Scientist: An arginine stands on a helix of our target, a helix-turn-helix domain-containing protein from Burkholderiaceae, with acidic residues about a turn away on either side. What does a nanobody need to bind there?

The target sequence is MVQEKPFAYVLRRLRETKGRWPDASAGSGVPVSTVRKIAQGQIANPRNDTVEALADYFHRLDEFTASNGRREEQVAA

The starting nanobody is QVQLQESGGGLVQAGGSLRLSCAASGSDLSGLDFGWYRQAPGKLRELVAAINFKSYAMYADSVKGRFTISRDNAKNTVYLQMNSLKAEDTAVYYCNADRFRSGRREDYWGQGTQVTVSS

In silico complex, binder last:
Amino acid sequence: MVQEKPFAYVLRRLRETKGRWPDASAGSGVPVSTVRKIAQGQIANPRNDTVEALADYFHRLDEFTASNGRREEQVAA
Amino acid sequence: QVQLQESGGGLVQAGGSLRLSCAASGSDLSGLDFGWYRQAPGKLRELVAAINFKSYAMYADSVKGRFTISRDNAKNTVYLQMNSLKAEDTAVYYCNADRFRSGRREDYWGQGTQVTVSS
Repeated sequence: MVQEKPFAYVLRRLRETKGRWPDASAGSGVPVSTVRKIAQGQIANPRNDTVEALADYFHRLDEFTASNGRREEQVAA
Repeated sequence: QVQLQESGGGLVQAGGSLRLSCAASGSDLSGLDFGWYRQAPGKLRELVAAINFKSYAMYADSVKGRFTISRDNAKNTVYLQMNSLKAEDTAVYYCNADRFRSGRREDYWGQGTQVTVSS
């Protein structure tokens, strides 16, 4: 089953973290002006690497706040 | 390919300090994000601290103010400075490196280093 698409996820999370876009910029490496434009709907088709960098930041942020329920991927190498 | 080796674990009294190191080696170490995870017996592995390729650091609430992640790109080494250690910090600590390139997630893990905090 397809989950939330990466760009939709990024938009939702940016909206949820309004006021903290400088943190998203620092954590993703995406310039804050680009983060702001994406969040404000001023970029309809951002680059894939920009979307993935922001998605990775939010996934990492969510990983810190997850309870103990991450089962599907993490196996010690 | 990237190889990671942790060091610096051991036995320490509550309130003490340890510094973990994670030495990275391989053919291309650019663009890597690093994380320190820990796993206590009977618990799931949890992310403790992360530092991205631009040195932006993030921490679990349980360690904020006590742990500091840093990286030395000249030595390809990531550190976790652990201060004010508590018994609940007892775990195996794992270094992780990852990056997203060319549509693929690259994910590398070390073998782990034991940290035991005694009271």

Colleague: The structures and binding changes all come from computation, not measurement. Numbering runs sequentially along each chain, without an antibody scheme. That arginine is the target's Arg60, between Asp56 and Glu63. Every mutation is in the binder, and each design is compared with its parent, the best so far.

Scientist: Take Asp33 to Tyr in CDR1, where the aspartate only grazes the target's Arg60. True or false: predicted binding changes very little.

Colleague: False; it deteriorates. The model cannot place this design reliably, so no contacts explain why.

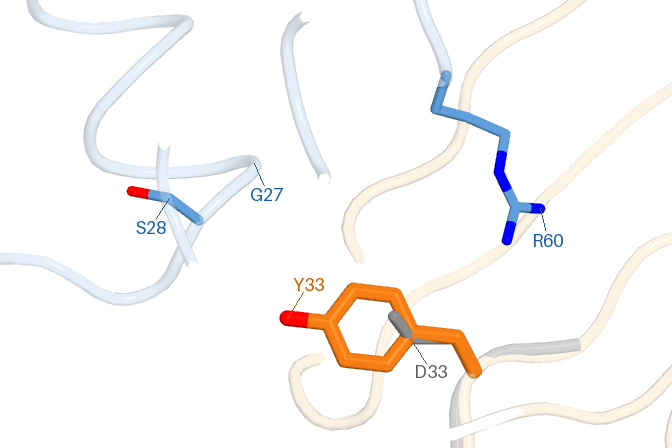
Asp33 to Tyr, overlaid on the parent's pose near Gly27, Ser28 and Arg60, with the old side chain gray, the new one orange and target residues blue. Dashes in these pictures mark polar contacts in a single prediction; some don't hold up in repeat predictions, and the text doesn't count them.

Scientist: In CDR2, Phe53 has no steady partner, and Tyr56 rests against the target's Ala26 and Gly27. Are Phe53 to Tyr and Tyr56 to Arg likely to make the binder stickier?

Colleague: No, it is predicted to be less sticky. The binding position is again uncertain, and neither mutation can be singled out.

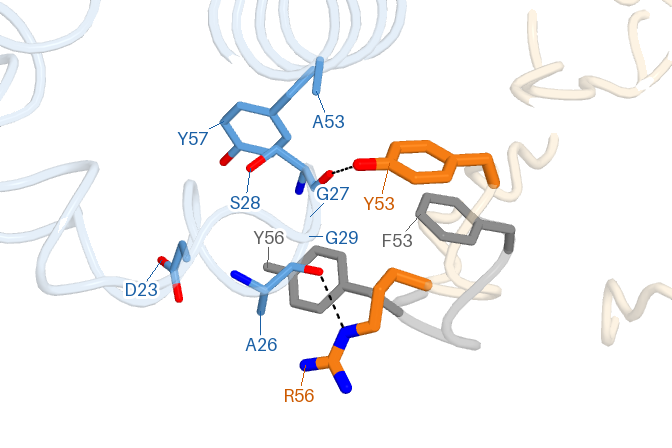
Phe53 to Tyr and Tyr56 to Arg, with target residues including Ala26, Gly27 and Ala53.

Scientist: Asn52 hydrogen-bonds to the backbone of the target's Ala26 and Gly27, while Phe100 in CDR3 meets its Glu52. After Asn52 to Gly and Phe100 to Leu, does predicted binding go down?

Colleague: Yes, and no dependable complex emerges. Glycine has no side chain for those bonds, and leucine lacks a flat ring; either loss could matter.

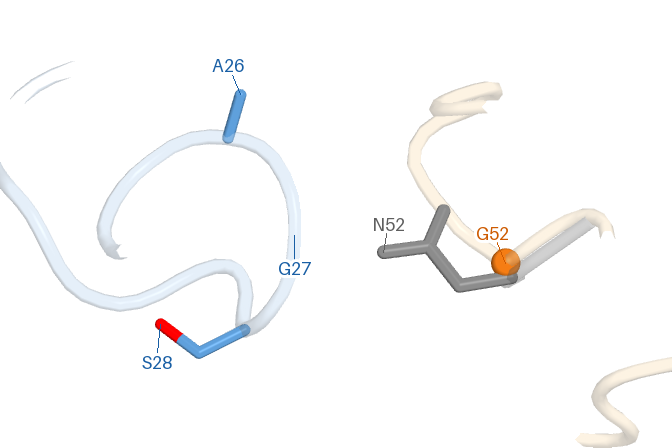
Asn52 to Gly, overlaid on the parent's pose beside the target's Ala26, Gly27 and Ser28.

Scientist: Glu106 in CDR3 has no lasting target contact. True or false: Glu106 to Val leaves predicted binding much as it is.

Colleague: True. Valine finds no partner either, although the binder shifts and its Arg105 comes near the target's like-charged Arg60. The starting design remains the parent.

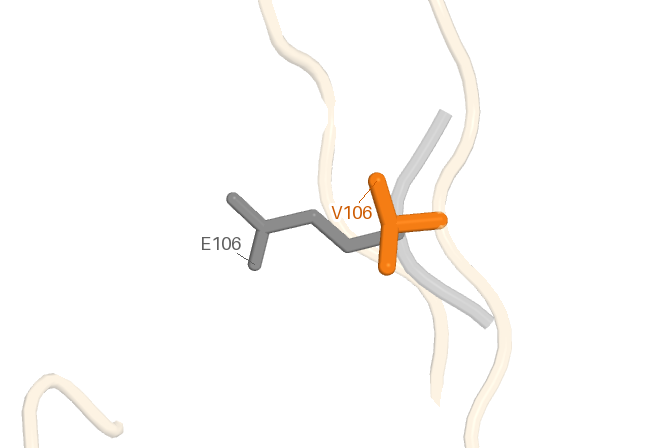
Glu106 to Val, with the parent overlaid on the new pose and no target residue close enough to draw.

Scientist: Now combine Asp33 to Tyr, Tyr56 to Ile, Arg104 to Tyr and Asp107 to Gln. Asp33 grazes the target's Arg60, Tyr56 lies against its Ala26 and Gly27, and the other two have no steady partners. Likely stickier?

Colleague: Yes, by prediction, and this becomes the parent. The binder shifts. Tyr33 lies against the target's Glu52, Ala53 and Asp56, hydrogen-bonds to Ala53's backbone, and bonds to Arg60 through its own backbone. Ile56 covers target Gly27, Tyr104 reaches target Gln3, and Gln107 stays free.

The binder's Asn52, Lys54 and Asn96 gain hydrogen bonds to the target's Ser28, Gly29 and Arg60, respectively, though Arg105 loses its salt bridge to Asp56. A neutral ring plausibly suits this acidic patch, but Tyr33 alone fares worse, so its value seems to depend on the accompanying mutations.

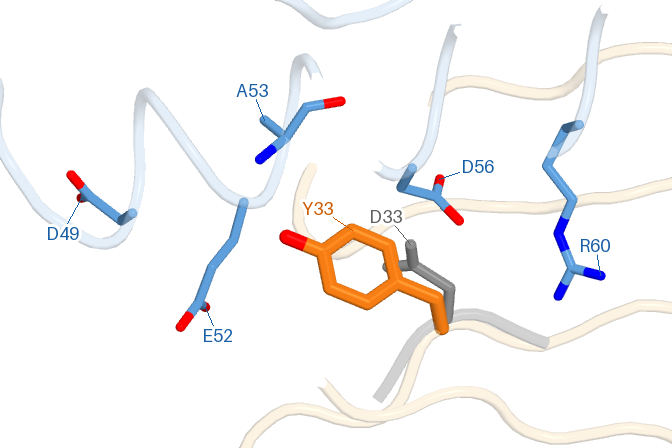
Asp33 to Tyr, with the parent overlaid on the new pose near the target's Glu52, Ala53, Asp56 and Arg60.

Scientist: Asp98 in CDR3 forms a salt bridge with the target's Arg60 but sits near its Asp56. Phe100 spans the target's Glu52, Ala55, Asp56 and His59. With Asp98 to Glu and Phe100 to Met, does predicted binding fall?

Colleague: Yes. Glu98 keeps the bridge, but its longer reach puts negative charge near the target's Glu63 as well as Asp56. Met100 misses Asp56, and Tyr33 loses its bond to target Ala53. Repulsion and poorer packing may both contribute.

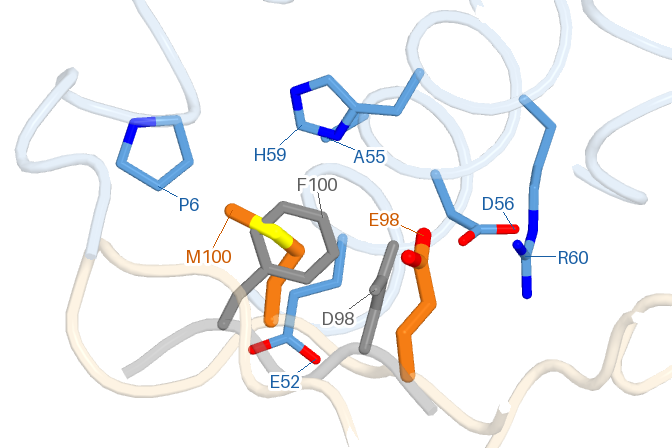
Asp98 to Glu and Phe100 to Met, with target residues including Glu52, Asp56, His59 and Arg60.

Scientist: Try Ile56 to Arg, at the contact with target Gly27, and Phe100 to Tyr, on that same helical patch. True or false: predicted binding hardly moves.

Colleague: True, so the parent stays. Arg56 hydrogen-bonds to the backbone of the target's Ala26 and touches Gly29. Tyr100 keeps phenylalanine's contacts, suggesting that the patch accepts either ring.

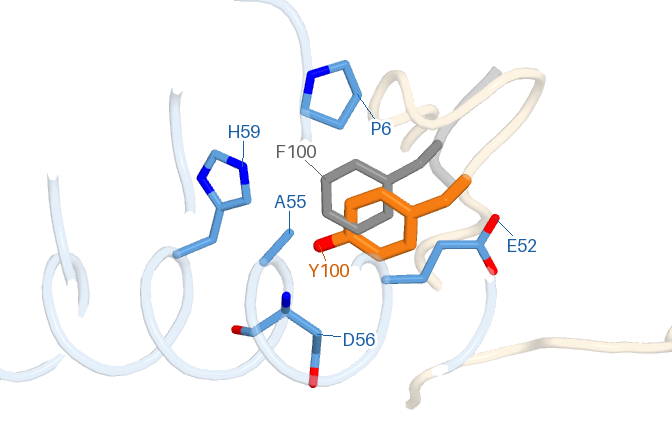
Phe100 to Tyr against the target's Pro6, Glu52, Ala55, Asp56 and His59.

Scientist: Arg99 in CDR3 makes no steady contact with the target. Is Arg99 to Ile likely to make the binder stickier?

Colleague: Yes, the prediction improves, and Ile99 is carried forward. It has no partner either, and the binder's Met58 even loses touch with target Leu61, so contacts do not explain the gain. An effect on loop shape is one possibility.

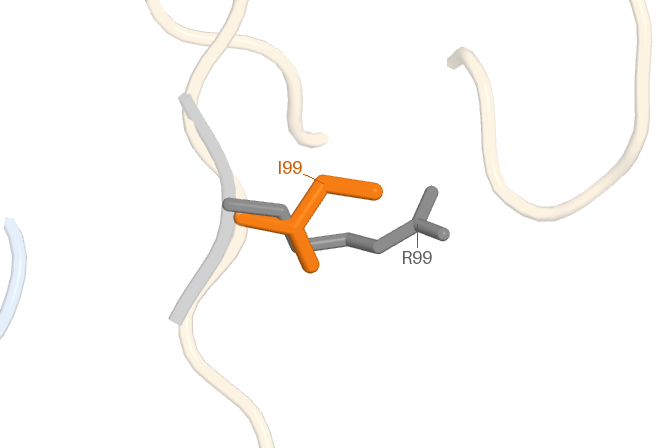
Arg99 to Ile, with no target residue close enough to draw.

Scientist: Phe34 in CDR1 hydrogen-bonds through its backbone to the target's Arg60. After Phe34 to Met, does predicted binding drop?

Colleague: Yes. Met34 only brushes Arg60. Since the lost bond belongs to the backbone, the ring may help indirectly by holding this stretch in place.

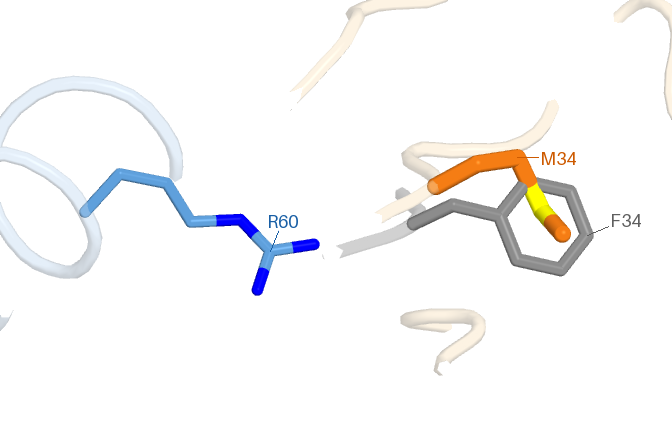
Phe34 to Met near the target's Arg60.

Scientist: Ile56 touches the target's Gly27, and Tyr104 its Gln3. True or false: Ile56 to Tyr with Tyr104 to Leu has little predicted effect.

Colleague: False; modelled binding weakens. Tyr56 sits over the target's Ser28 and Gly29 instead, Leu104 scarcely reaches Gln3, and Phe100 loses target His59. Thinner CDR3 packing could be responsible, but the mutations are not separated.

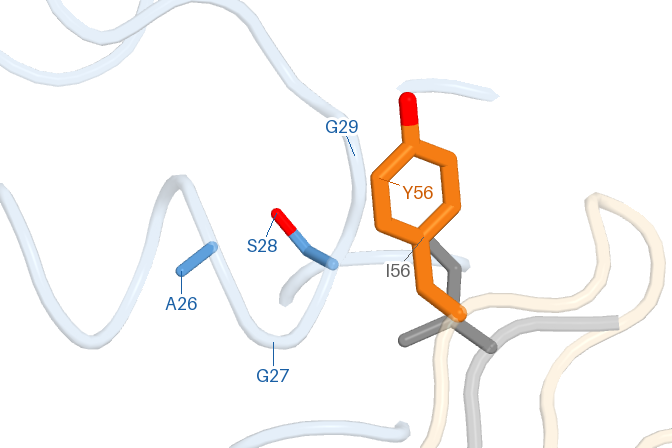
Ile56 to Tyr beside the target's Ala26, Gly27, Ser28 and Gly29.

Scientist: Leu29 in CDR1 has no regular target partner. Is Leu29 to Phe likely to add stickiness?

Colleague: No, predicted binding is about unchanged, and the parent stays. The ring also finds nothing to touch, which probably explains the indifference.

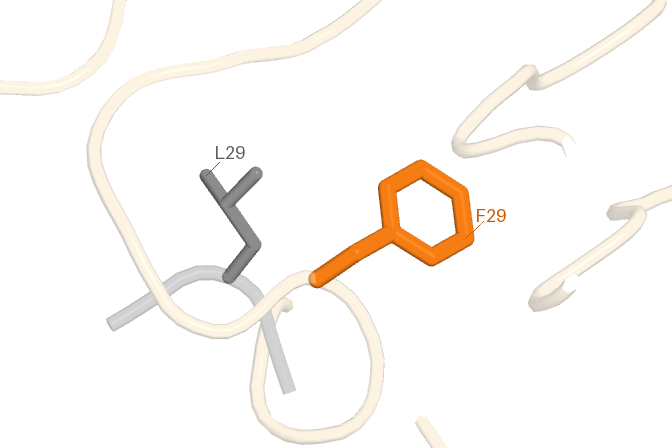
Leu29 to Phe, with the parent overlaid on the new pose and no target residue close enough to draw.

Scientist: Gly35 just brushes the target's Arg60. Arg105 leans on the target's His59, close to Arg60's positive charge. Do Gly35 to Asn and Arg105 to Ser lower predicted binding?

Colleague: Yes, sharply, leaving no trustworthy placement. Asparagine might crowd Arg60, or serine might be too short to replace arginine's packing, but both are guesses.

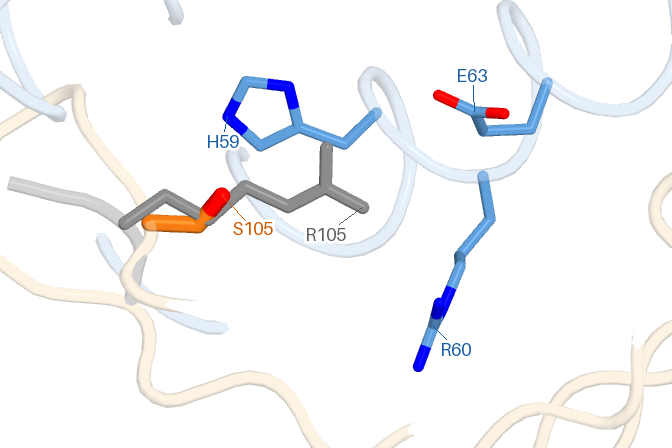
Arg105 to Ser, overlaid on the parent's pose near the target's His59, Arg60 and Glu63.

Scientist: Consider Tyr33 to Thr and Asp98 to Tyr. Tyr33 covers the target's Glu52, Ala53 and Asp56, and Asp98 pairs with its Arg60. True or false: predicted binding changes very little.

Colleague: False; it is predicted to be far worse. Tyr98 contacts the target's Asp56 and Arg60 and hydrogen-bonds to Asp56, but the salt bridge is gone. Thr33 merely skims Arg60. Apparently a ring at 98 cannot make up for what the pair removes.

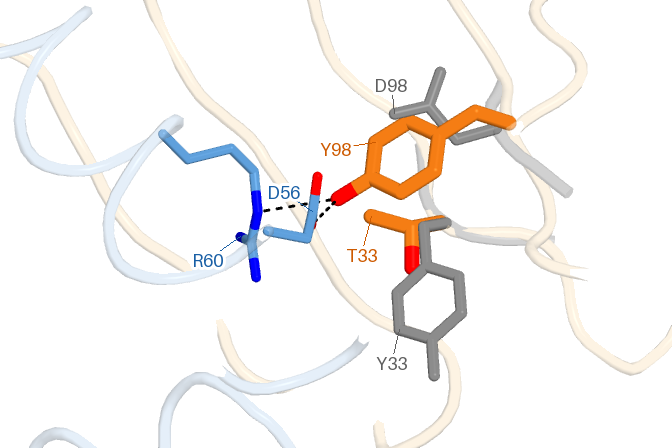
Tyr33 to Thr and Asp98 to Tyr, with the parent overlaid on the new pose near the target's Asp56 and Arg60.

Scientist: What about Gly31 to Thr, at a CDR1 position with no steady contact, plus Asp98 to Ala, at that salt bridge to target Arg60? Likely stickier?

Colleague: Yes, the model favors it, and it becomes the parent. Thr31 stays unengaged, and Ala98 only lightly touches the target's Asp56 and Arg60. The binder's Arg105 regains its bridge to Asp56, and Met58 returns to target Leu61, though Phe34's backbone bond and Phe100's contact with His59 lapse. Removing an acid beside Asp56 may outweigh losing its bridge, but Thr31 could contribute too.

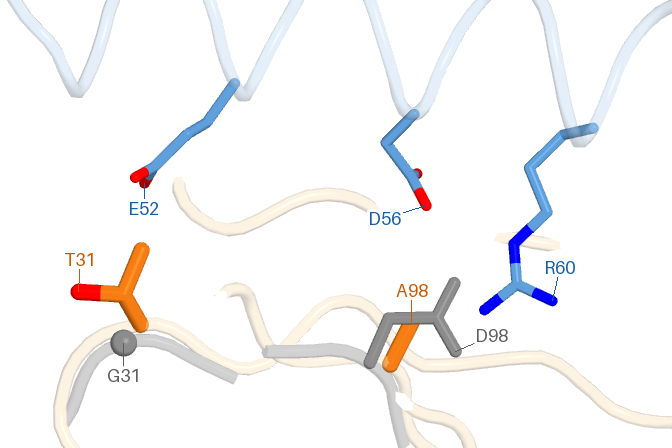
Gly31 to Thr and Asp98 to Ala, with the target's Glu52, Asp56 and Arg60.

Scientist: Phe53 lightly touches the target's Asp49 and Ala53, and Glu106 still has no partner. After Phe53 to Thr and Glu106 to Val, does predicted binding go down?

Colleague: No, it goes up, and both mutations pass into the parent. Neither new residue holds a steady contact, so the interface offers no clear explanation. Val106 alone makes little difference in the starting design, which hints at Thr53, but that is a different background.

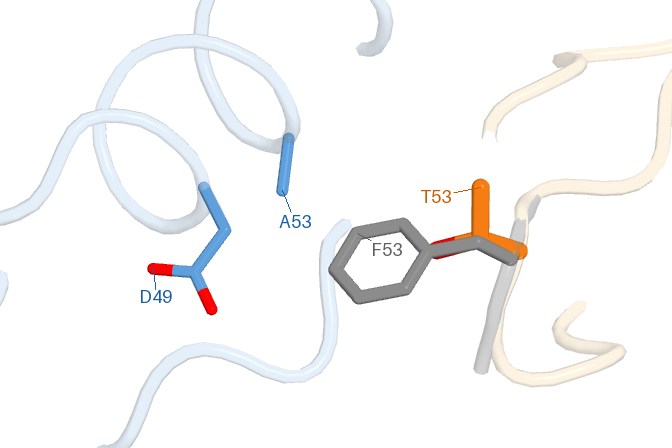
Phe53 to Thr near the target's Asp49 and Ala53.

Scientist: Ile56 still meets the target's Gly27, and Phe100 now covers its Pro6, Glu52, Ala55 and Asp56. True or false: Ile56 to Met with Phe100 to Met leaves predicted binding nearly level.

Colleague: False; the prediction is much weaker. Met56 touches target Gly29 instead, and Met100 keeps only Pro6 and Glu52. A flexible chain seems to cover this helix less well than a ring, as with the earlier Met100, though neither design isolates it.

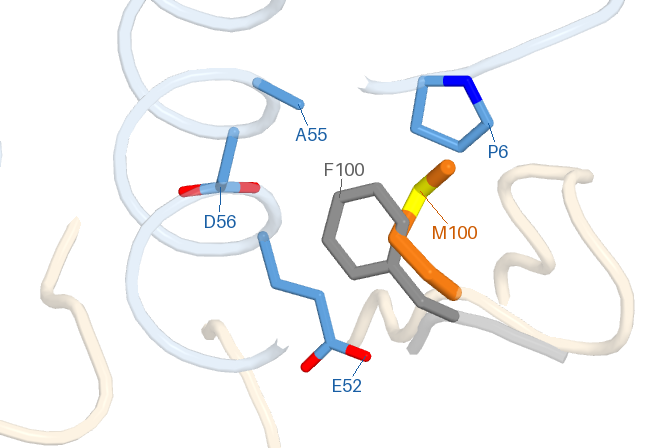
Phe100 to Met near the target's Pro6, Glu52, Ala55 and Asp56.

Scientist: Phe34 now just grazes the target's Arg60, and Lys54 hydrogen-bonds to the backbone of its Gly29. Are Phe34 to Tyr and Lys54 to Arg likely to increase stickiness?

Colleague: No, it is expected to stay about level, so the parent stands. Tyr34 grazes Arg60 too, while Arg54 keeps the bond and adds some packing against Gly29. Both swaps preserve the basic chemistry, which is probably why they are tolerated.

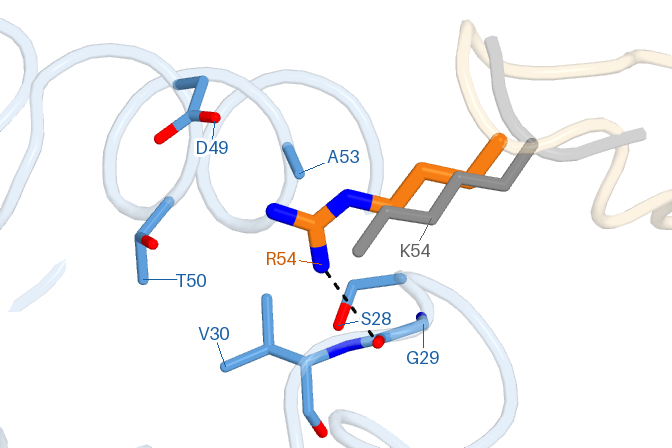
Lys54 to Arg, with target residues including Ser28, Gly29 and Val30.

Scientist: Take Tyr33 to Lys, Ile56 to Arg, Gly103 to Leu and Gln107 to Tyr. Tyr33 lies over the target's Ala53 and Asp56, and Ile56 over its Gly27; Gly103 skims its Pro6, and Gln107 its Arg60. Does predicted binding decline?

Colleague: Yes, steeply. Lys33 forms a salt bridge with target Glu52 and touches Asp56, but lacks tyrosine's hydrogen bonds. Arg56 again bonds to target Ala26, while Leu103 and Tyr107 make only glancing contacts. The binder's Lys54 and Asn96 lose their bonds to Gly29 and Arg60. An exposed charge pair seems poor compensation for that network, though the blame cannot be apportioned.

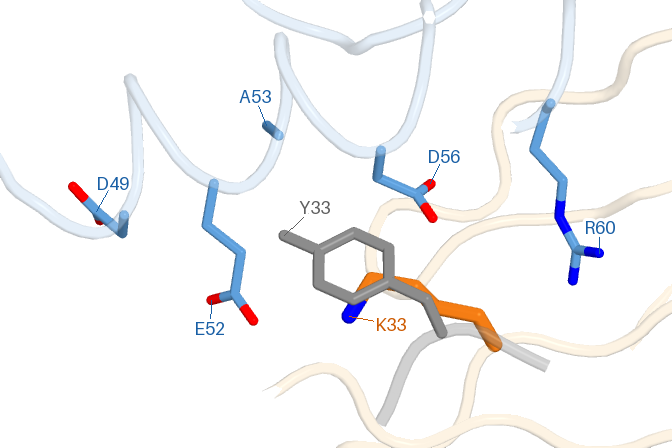
Tyr33 to Lys, with target residues including Glu52, Ala53, Asp56 and Arg60.

Scientist: Asn52 bonds to the backbone of the target's Ser28, Ile56 touches its Gly27, Phe100 covers its patch around Ala55, and Gly103 skims its Pro6. True or false: Asn52 to Val, Ile56 to Met, Phe100 to Leu and Gly103 to Ser together barely alter predicted binding.

Colleague: False; modelled binding deteriorates greatly, with no reliable arrangement of the complex. Valine's side chain cannot hydrogen-bond, and the ring at 100 is gone. Those are plausible causes, but none is isolated.

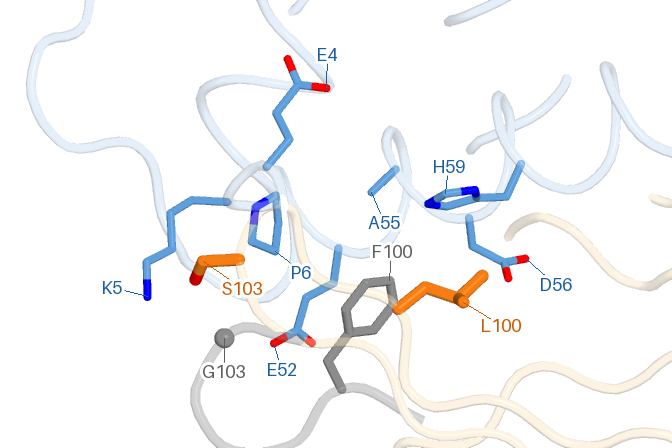
Phe100 to Leu and Gly103 to Ser, overlaid on the parent's pose near target residues including Pro6, Glu52, Ala55 and Asp56.

Scientist: Which design comes out best overall?

Colleague: The parent that gains Thr53 and Val106. It also carries Thr31, Tyr33, Ile56, Ala98, Ile99, Tyr104 and Gln107. Its predicted binding is far better than the start's, and its interface is modelled with confidence.

Its sequence is QVQLQESGGGLVQAGGSLRLSCAASGSDLSTLYFGWYRQAPGKLRELVAAINTKSIAMYADSVKGRFTISRDNAKNTVYLQMNSLKAEDTAVYYCNAAIFRSGYRVQYWGQGTQVTVSS

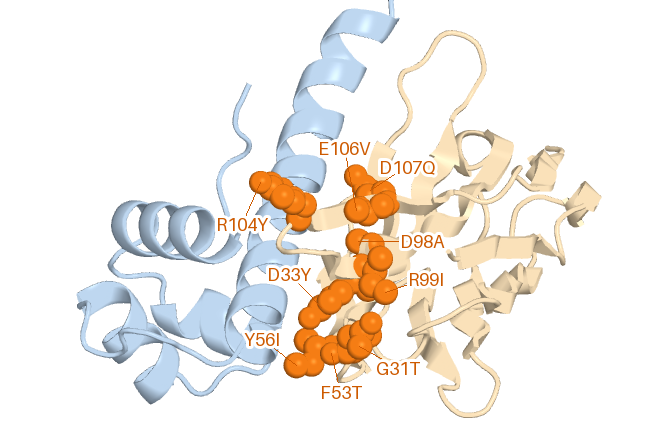
The whole final complex, with the target pale blue, the binder pale orange and side chains that differ from the start shown as orange spheres.

Scientist: So what does this target want from a binder?

Colleague: The predictions favor aromatic rings against its acidic helix: Tyr33, in the right company, over Ala53 and Asp56, and Phe or Tyr at 100 over Glu52, Ala55 and Asp56. The target's Arg60 takes hydrogen bonds from Tyr37, Asn96 and the backbone of Tyr33, while the binder's Arg105 pairs with Asp56. Position 98 seems best small and neutral.

The target's backbone at Ser28 and Gly29 suits hydrogen-bonding side chains, Asn52 and Lys or Arg at 54, with Ile56 covering Gly27. At the edges, Tyr104 meets the target's Gln3 and Lys5, and the binder's Leu47, Met58 and Ala60 supply nonpolar contact with Phe64, although those three are never varied.

The predictions discourage losing the rings at 33, 34 or 100, replacing Asn52, putting a longer acid at 98, and pairing Asn35 with Ser105, with the caution that most of this evidence comes from combined mutations. They also favor looking beyond direct contacts, since Ile99 improves modelled binding without holding the target at all.